# Designing a nanobody against a Streptomyces DUF7683 protein

This site poses a problem of mixed chemistry: exposed aromatic rings, which favor burial, lie among acidic side chains, which need water or polar partners. The target is a DUF7683 domain-containing protein from Streptomyces, possibly just one domain of it, and the binder is a 125-residue nanobody. All structures and outcomes here come from computer modelling, with no experimental check.

Target: MMMVNRKIYAFSKEDESFVNEIQVPEVSPQVLADVLQVNVENVDYVHDIGPAQALFLERLTGQSLDLTRFDYQLTTLGDDDPEAG

Starting nanobody: EVQLVESGGGLVQPGGSLRLSCAASGVTLSNGIVGWFRQAPGKGREFVATHIEGREGGRTNYADSVKGRFTISRDNAGNSVYLQMNSLRAEDTAVYYCLFRDIRRRSGGEAYNYWGQGTQVTVSS

Co-folded model of the target and the binder:
């Protein structure tokens, strides 16, 4: 079973520049769908992270998400998708 | 319309060098991840190098097999990305593809990946 590769990208609200890439550990697609409030078939789309999602994702990743300074988006990468690093 | 057009491929002897270019139109490369992938005959596409602009000069990654030999760079004024390939080996023979992943633009919730048509690099005596 191929491991699913999910990332959180952080962008500065000040100038919209890329700031950081955070690795997201493997998590049940249904759990993630519930957190994102989407159907499980749509969890691999790009999603903006709001306050409700941030609470869960901070626990899952062990990383603080500062929504006052940064915009965050959750994305899923396939084998052909580039990582930011 | 988005286009990525690769050039600079060709036949080169082992130990030689090539510089690949990728010219982009319809997108602004600074809005995402630029990169190079390659595909050898009978194999899947393989990551070569990526770069994204950002704080502290951004991020650059290389596959272990090319570290120290290949260098990715970009020209923001020309909206282009390059791959300098030095010390070429037979195993570098592949079609090289330019990639842009627009990490801020979406269609139907999916991030956009744009691929060029590829340029052939052949390393042979």
């Amino acid at each position: 079973m191929m491991m699913v590769n999910r990332k959180i990208y952080a962008f500065s609200k000040e100038d919209e520049s890329f700031v950081n890439e955070i690795q997201v550990p493997e998590v049940s697609p249904q759990v993630l769908a519930d957190v994102l409030q989407v159907n499980v078939e749509n969890v691999d789309y790009v999603h903006d992270i709001g306050p409700a999602q941030a609470l869960f994702l901070e626990r899952l990743t062990g990383q603080s998400l500062d929504l006052t300074r940064f915009d965050y988006q959750l994305t899923t990468l396939g084998d052909d998708d580039p990582e930011a690093g | 319309e988005v286009q990525l057009v690769e050039s600079g491929g060709g036949l080169v002897q082992p130990g030689g060098s090539l510089r690949l270019s990728c010219a982009a139109s319809g997108v602004t490369l600074s809005n995402g991840i630029v990169g190079w992938f390659r595909q050898a005959p009978g194999k899947g596409r393989e990551f070569v190098a990526t770069h994204i602009e950002g704080r502290e000069g951004g991020r650059t990654n290389y596959a272990d097999s090319v570290k120290g030999r290949f260098t990715i760079s970009r020209d923001n004024a020309g909206n282009s990305v390059y791959l300098q390939m030095n010390s070429l080996r037979a195993e570098d023979t592949a079609v090289y593809y330019c990639l842009f992943r627009d990490i801020r633009r979406r269609s139907g919730g999916e991030a956009y990946n744009y691929w060029g048509q590829g340029t052939q690099v052949t390393v042979s005596s």

Numbering runs sequentially along each chain, without an antibody scheme. Edits are always to the nanobody, and the starting design serves as the current lead until a mutant outscores it.

## Where CDR2 and CDR3 meet the target's loops

Problem: Binder Glu110 rests against target Tyr45. What does E110L do?

Solution: Computed binding goes down. Leucine might seem a natural partner for a ring, but the mutant has no reliable placement, so the cause is unclear.

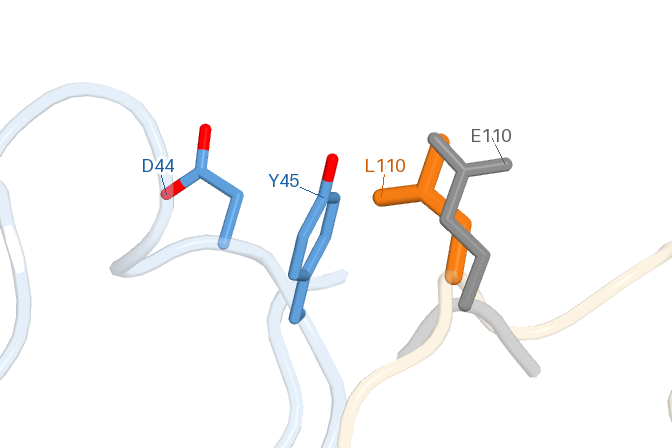
E110L beside target Asp44 and Tyr45, with the old side chain gray, the new one orange and target residues blue. These views use one predicted model apiece and draw its polar contacts as dashes; only those that persist from model to model count as bonds in the text.

Problem: Binder Arg59 touches target Phe18 and Gly85, hydrogen-bonding to the latter's backbone. How does R59N fare?

Solution: It scores about level with the current lead and is not kept. Its pose is uncertain, but the long cation seems dispensable at this stage.

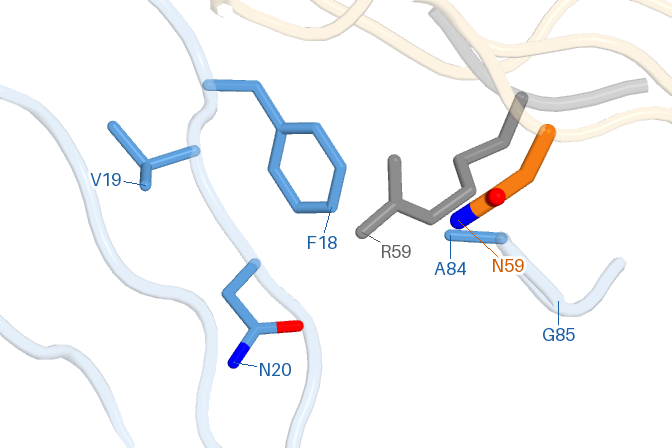
R59N near target Phe18, Ala84 and Gly85.

Problem: Binder Arg55 meets target Phe18 and Val19, Arg59 meets target Phe18 and Gly85, and Arg106 and Gly108 graze the surface. What follows from R55K, R59K, R106Y and G108E together?

Solution: Predicted affinity decreases. With several edits and no dependable pose, blame cannot be assigned.

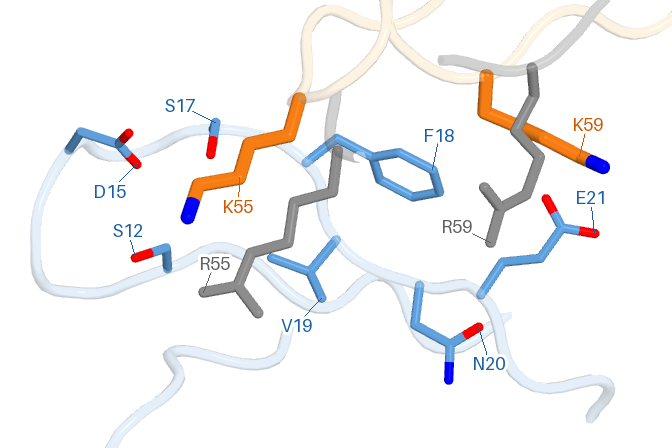
R55K and R59K near target Phe18, Val19 and Glu21.

Problem: Binder Arg106 only brushes target Val46 and Gln73. Does R106K matter?

Solution: The mutant is predicted to bind more tightly and becomes the current lead. Lysine keeps the charge and just skims target Val46, while binder Arg59 leaves target Gly85. These contacts do not explain the gain.

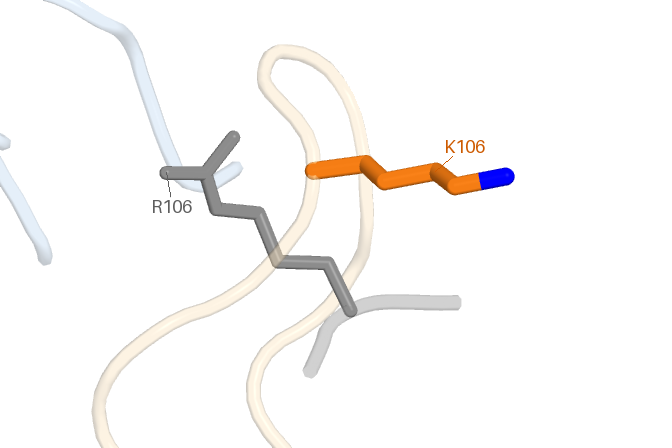
R106K, with the old binder laid onto the new pose and no target residue close enough to draw.

## The aromatic patch and the Val46 backbone

Problem: Binder Thr50 grazes target Pro82 and Glu83, and Arg55 now bonds to target Ser12, Glu14 and Phe18. Binder Ile103 sits on target Tyr9, Phe11 and Phe18, and Glu110 on target Tyr45. What about T50Y, R55Y, I103Y and E110M?

Solution: Computed binding drops sharply, and the complex is poorly defined. Losing the Arg55 salt bridge or crowding the aromatic patch could contribute.

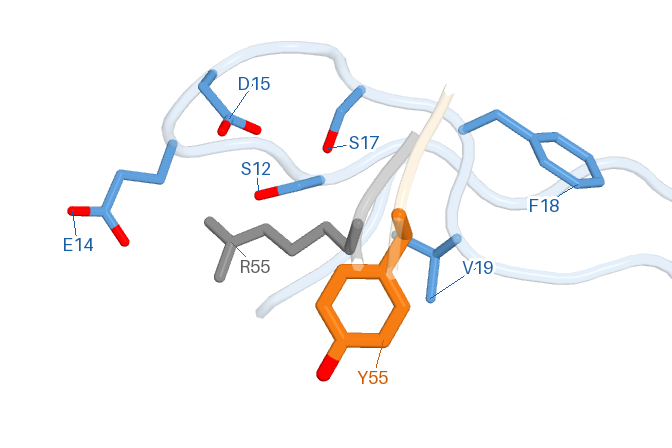
R55Y near target Ser12, Glu14 and Phe18.

Problem: Binder Leu99 touches target Pro82, Ser107 bonds to target Asp48's backbone, and Gly108 and Gly109 pair with target Val46's backbone. How do L99W, S107T, G108S and G109P perform?

Solution: The mutant scores far below the current lead, with no trustworthy pose. Proline lacks an amide hydrogen and restricts the backbone, which could upset the pairing, though no edit is isolated.

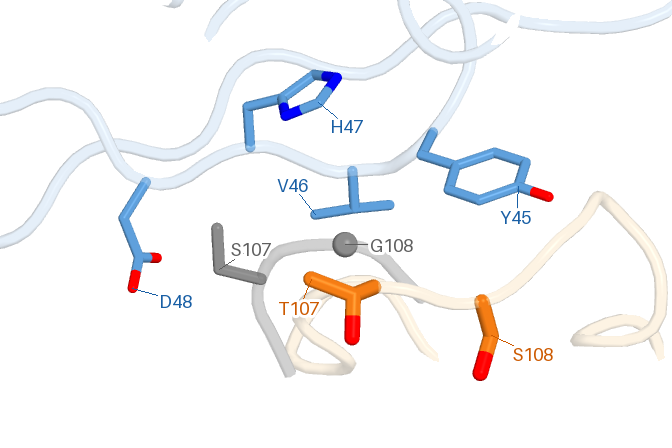
S107T and G108S beside target Val46, His47 and Asp48.

Problem: Binder Leu99 lies against target Pro82. What is the effect of L99M alone?

Solution: This mutant is inferior by the score. Its placement is unresolved, but branched leucine may fit the proline ring better than flexible methionine.

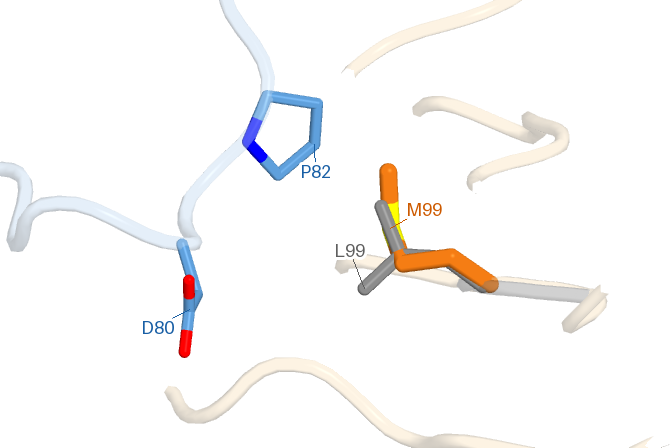
L99M laid onto the earlier design's pose, near target Asp80 and Pro82.

Problem: Binder Gly108 makes a backbone hydrogen bond with target Val46. What happens with G108I?

Solution: It is predicted to bind more weakly. No firm pose emerges, though the loop plausibly needs glycine's small size or backbone freedom.

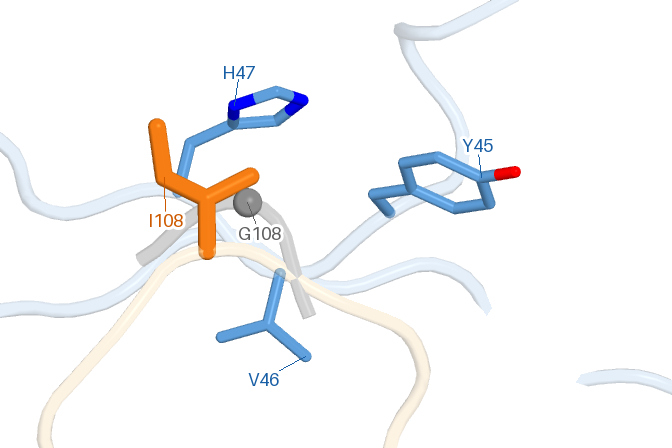
G108I beside target Tyr45, Val46 and His47.

Problem: Binder Arg104 leans on target Phe11 and forms a salt bridge with target Asp71. How does R104K compare?

Solution: Predicted affinity falls, and the binding geometry is uncertain. Charge alone seems insufficient: arginine's flat guanidinium may better serve a ring and a carboxylate at once.

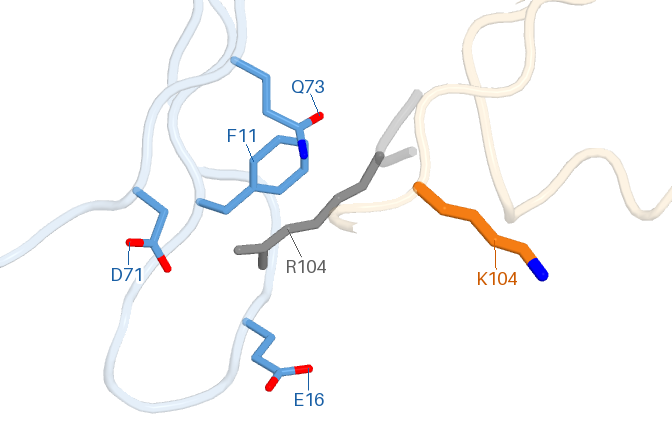
R104K among target Phe11, Glu16, Asp71 and Gln73.

Problem: Binder Ile52 touches target Phe18 and Ala84, Arg104 spans target Phe11 and Asp71, Glu110 meets target Tyr45, and Asn113 bonds to target Asp81. What do I52L, R104L, E110G and N113D yield?

Solution: Computed binding goes down steeply, without a credible pose. The edits remove a salt bridge and risk putting an acid beside target Asp81, and either could hurt.

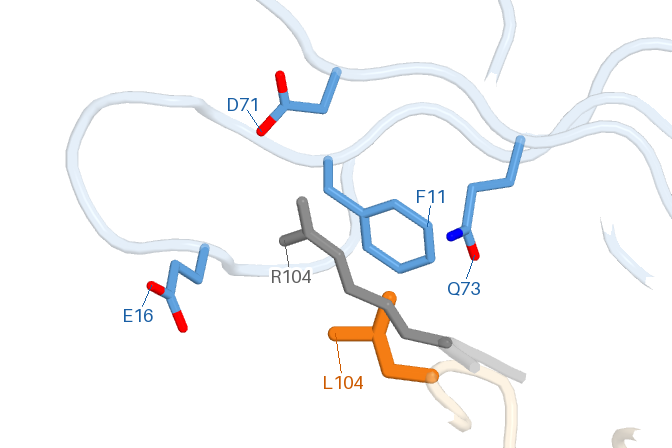
R104L laid onto the earlier design's pose, near target Phe11 and Asp71.

## The acidic tail and neighboring surfaces

Problem: Binder Arg101 contacts target Asp81 and Pro82, forming a salt bridge with the aspartate. What does R101Q change?

Solution: The mutant is far inferior by the score and cannot be placed with confidence. Neutral, shorter glutamine presumably leaves the acidic tail without its counter-charge.

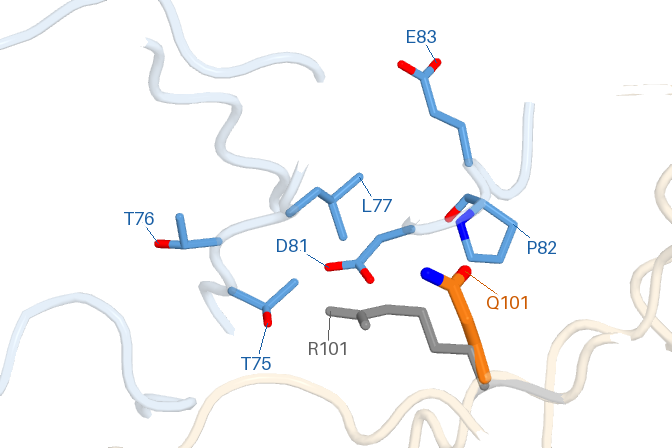
R101Q laid onto the earlier design's pose, near target Thr75, Asp81 and Pro82.

Problem: Binder Thr50 skims target Pro82 and Glu83, Ile103 covers the aromatic patch, Gly109 pairs with target Val46, and Asn113 bonds to target Asp81. What comes of T50Y, I103L, G109T and N113Y?

Solution: Predicted affinity increases greatly, and this mutant becomes the current lead. Binder Tyr50 lies against target Pro82 and Glu83. Binder Tyr113 retains the bond to target Asp81, presses against that residue and adds a bond to target Gly78's backbone. Leu103 and Thr109 preserve their predecessors' contacts.

Elsewhere, binder Phe47 reaches target Pro82 and Arg59 forms a salt bridge with target Glu21, while some contacts with target Ala84 and Asp81 disappear. A fuller enclosure of the tail may explain the gain, but no single edit can claim it. T50Y also appears in an earlier low-scoring combination, so grouped edits can mislead about any one member.

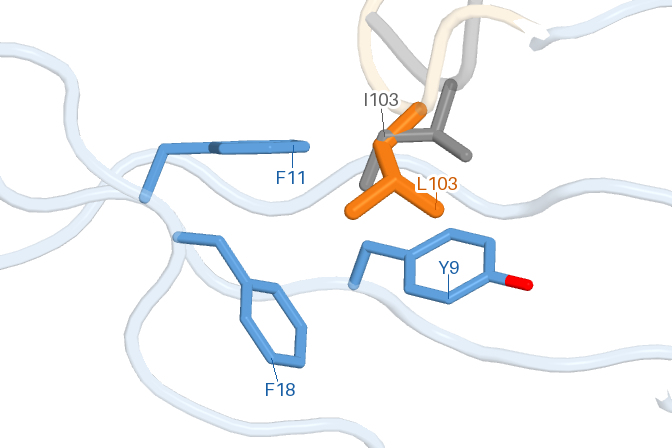
I103L against target Tyr9, Phe11 and Phe18.

Problem: Binder Arg59 now contacts target Glu21 through packing and a salt bridge. Where does R59S land?

Solution: It scores far below the current lead. Serine hydrogen-bonds to target Glu21 and touches target Phe18, but the ion pair is gone. Binder Arg55 also loses its bond to target Ser12, and Arg101 its links to target Tyr9 and Asp81. Since asparagine made little difference earlier, arginine's value probably depends on a pose that brings Glu21 within reach.

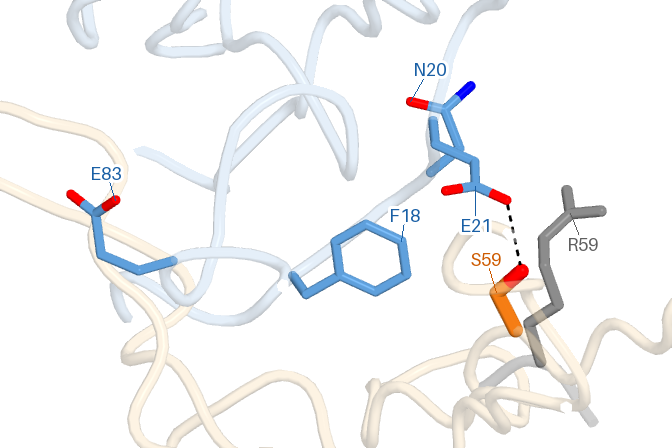
R59S near target Phe18, Glu21 and Glu83.

Problem: Binder Tyr113 hydrogen-bonds to target Gly78 and Asp81. What results from Y113F, which deletes its hydroxyl?

Solution: The mutant is predicted to bind much more weakly. The ring still contacts target Asp81 and now Pro82, but both hydrogen bonds vanish. CDR2 also rearranges, gaining contacts with target Val19 and Glu83 while losing bonds to target Ser12 and Phe18. The hydroxyl likely helps hold the tail in position.

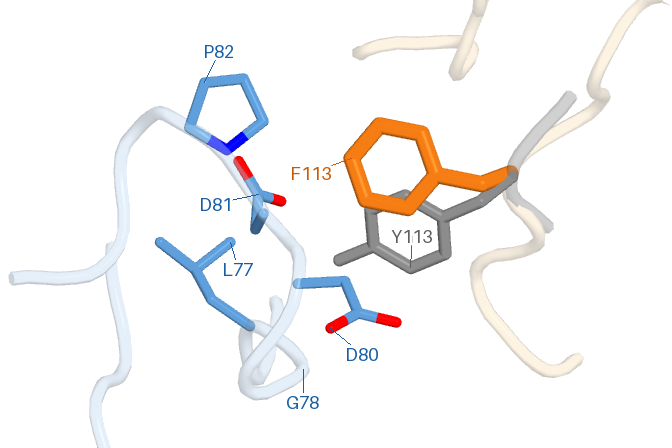
Y113F beside target Gly78, Asp81 and Pro82.

Problem: Binder Tyr50 covers target Pro82 and Glu83, Glu53 grazes target Phe18, Arg104 engages target Phe11 and Asp71, and Tyr113 holds target Gly78 and Asp81. How do Y50F, E53V, R104F and Y113A score?

Solution: Computed binding falls a long way, and the pose is unreliable. This fits the single edits at binder positions 104 and 113, but says little about the other two.

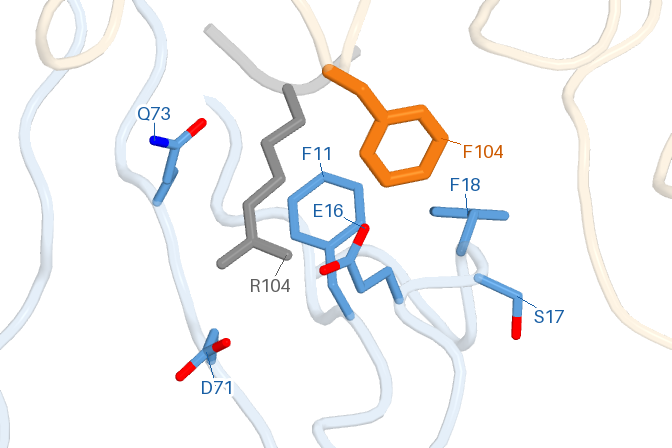
R104F laid onto the earlier design's pose, near target Phe11, Glu16 and Asp71.

Problem: Binder Tyr50 and Leu99 both touch target Pro82, Arg105 meets target Val46 and Gln73, and Ser107 meets target Asp48. What do Y50R, L99S, R105N and S107I bring?

Solution: Predicted affinity decreases heavily, with no well-defined complex. Stripping nonpolar cover from target Pro82 is one possible cause among several.

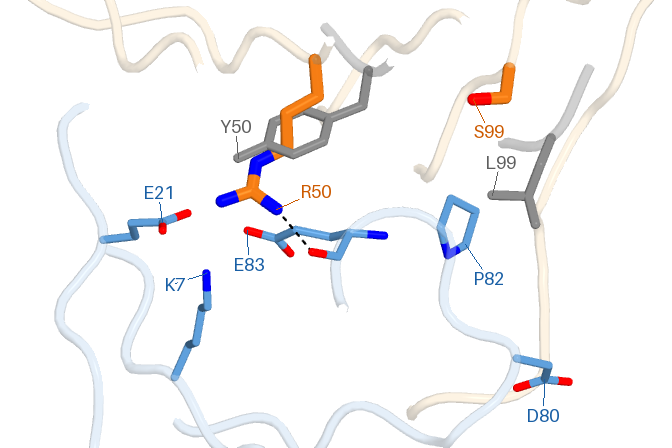
Y50R and L99S near target Glu21, Pro82 and Glu83.

## What this target wants

The best design overall carries R106K together with T50Y, I103L, G109T and N113Y. It scores far above the start, and its interface is predicted with confidence.

Final nanobody: EVQLVESGGGLVQPGGSLRLSCAASGVTLSNGIVGWFRQAPGKGREFVAYHIEGREGGRTNYADSVKGRFTISRDNAGNSVYLQMNSLRAEDTAVYYCLFRDLRRKSGTEAYYYWGQGTQVTVSS

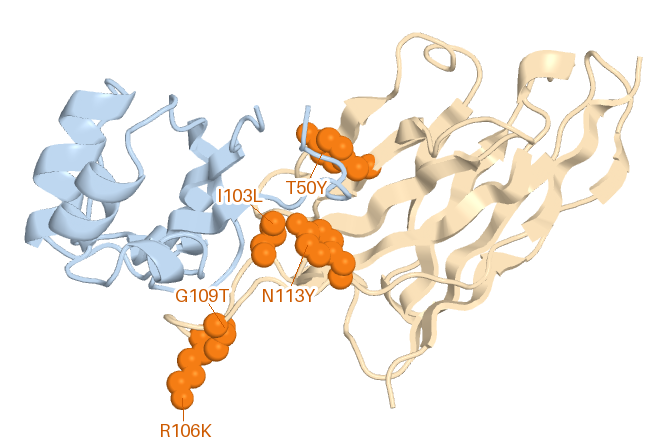
The whole final complex, with the target pale blue, the binder pale orange and side chains that differ from the start as orange spheres.

The predictions favor binder arginines at position 101 for target Asp81 and Glu83, at 104 for target Phe11 and Asp71, and, in the final pose, at 59 for target Glu21. Binder position 113 prefers tyrosine, whose hydroxyl can bond to target Gly78 and Asp81.

Target Pro82 sits among nonpolar and aromatic binder side chains, including Leu99 and Tyr50, while binder Leu103 covers the aromatic patch. Support for Tyr50 and Leu103 comes only from combined edits. Glycine at binder position 108 suits the backbone pairing with target Val46, and single edits also favor the binder's Glu110 and Lys106, for unclear reasons.

The predictions argue against neutralizing the salt bridges, removing the Tyr113 hydroxyl or adding bulk at binder position 108. Even mild swaps, such as R104K and L99M, lower computed binding.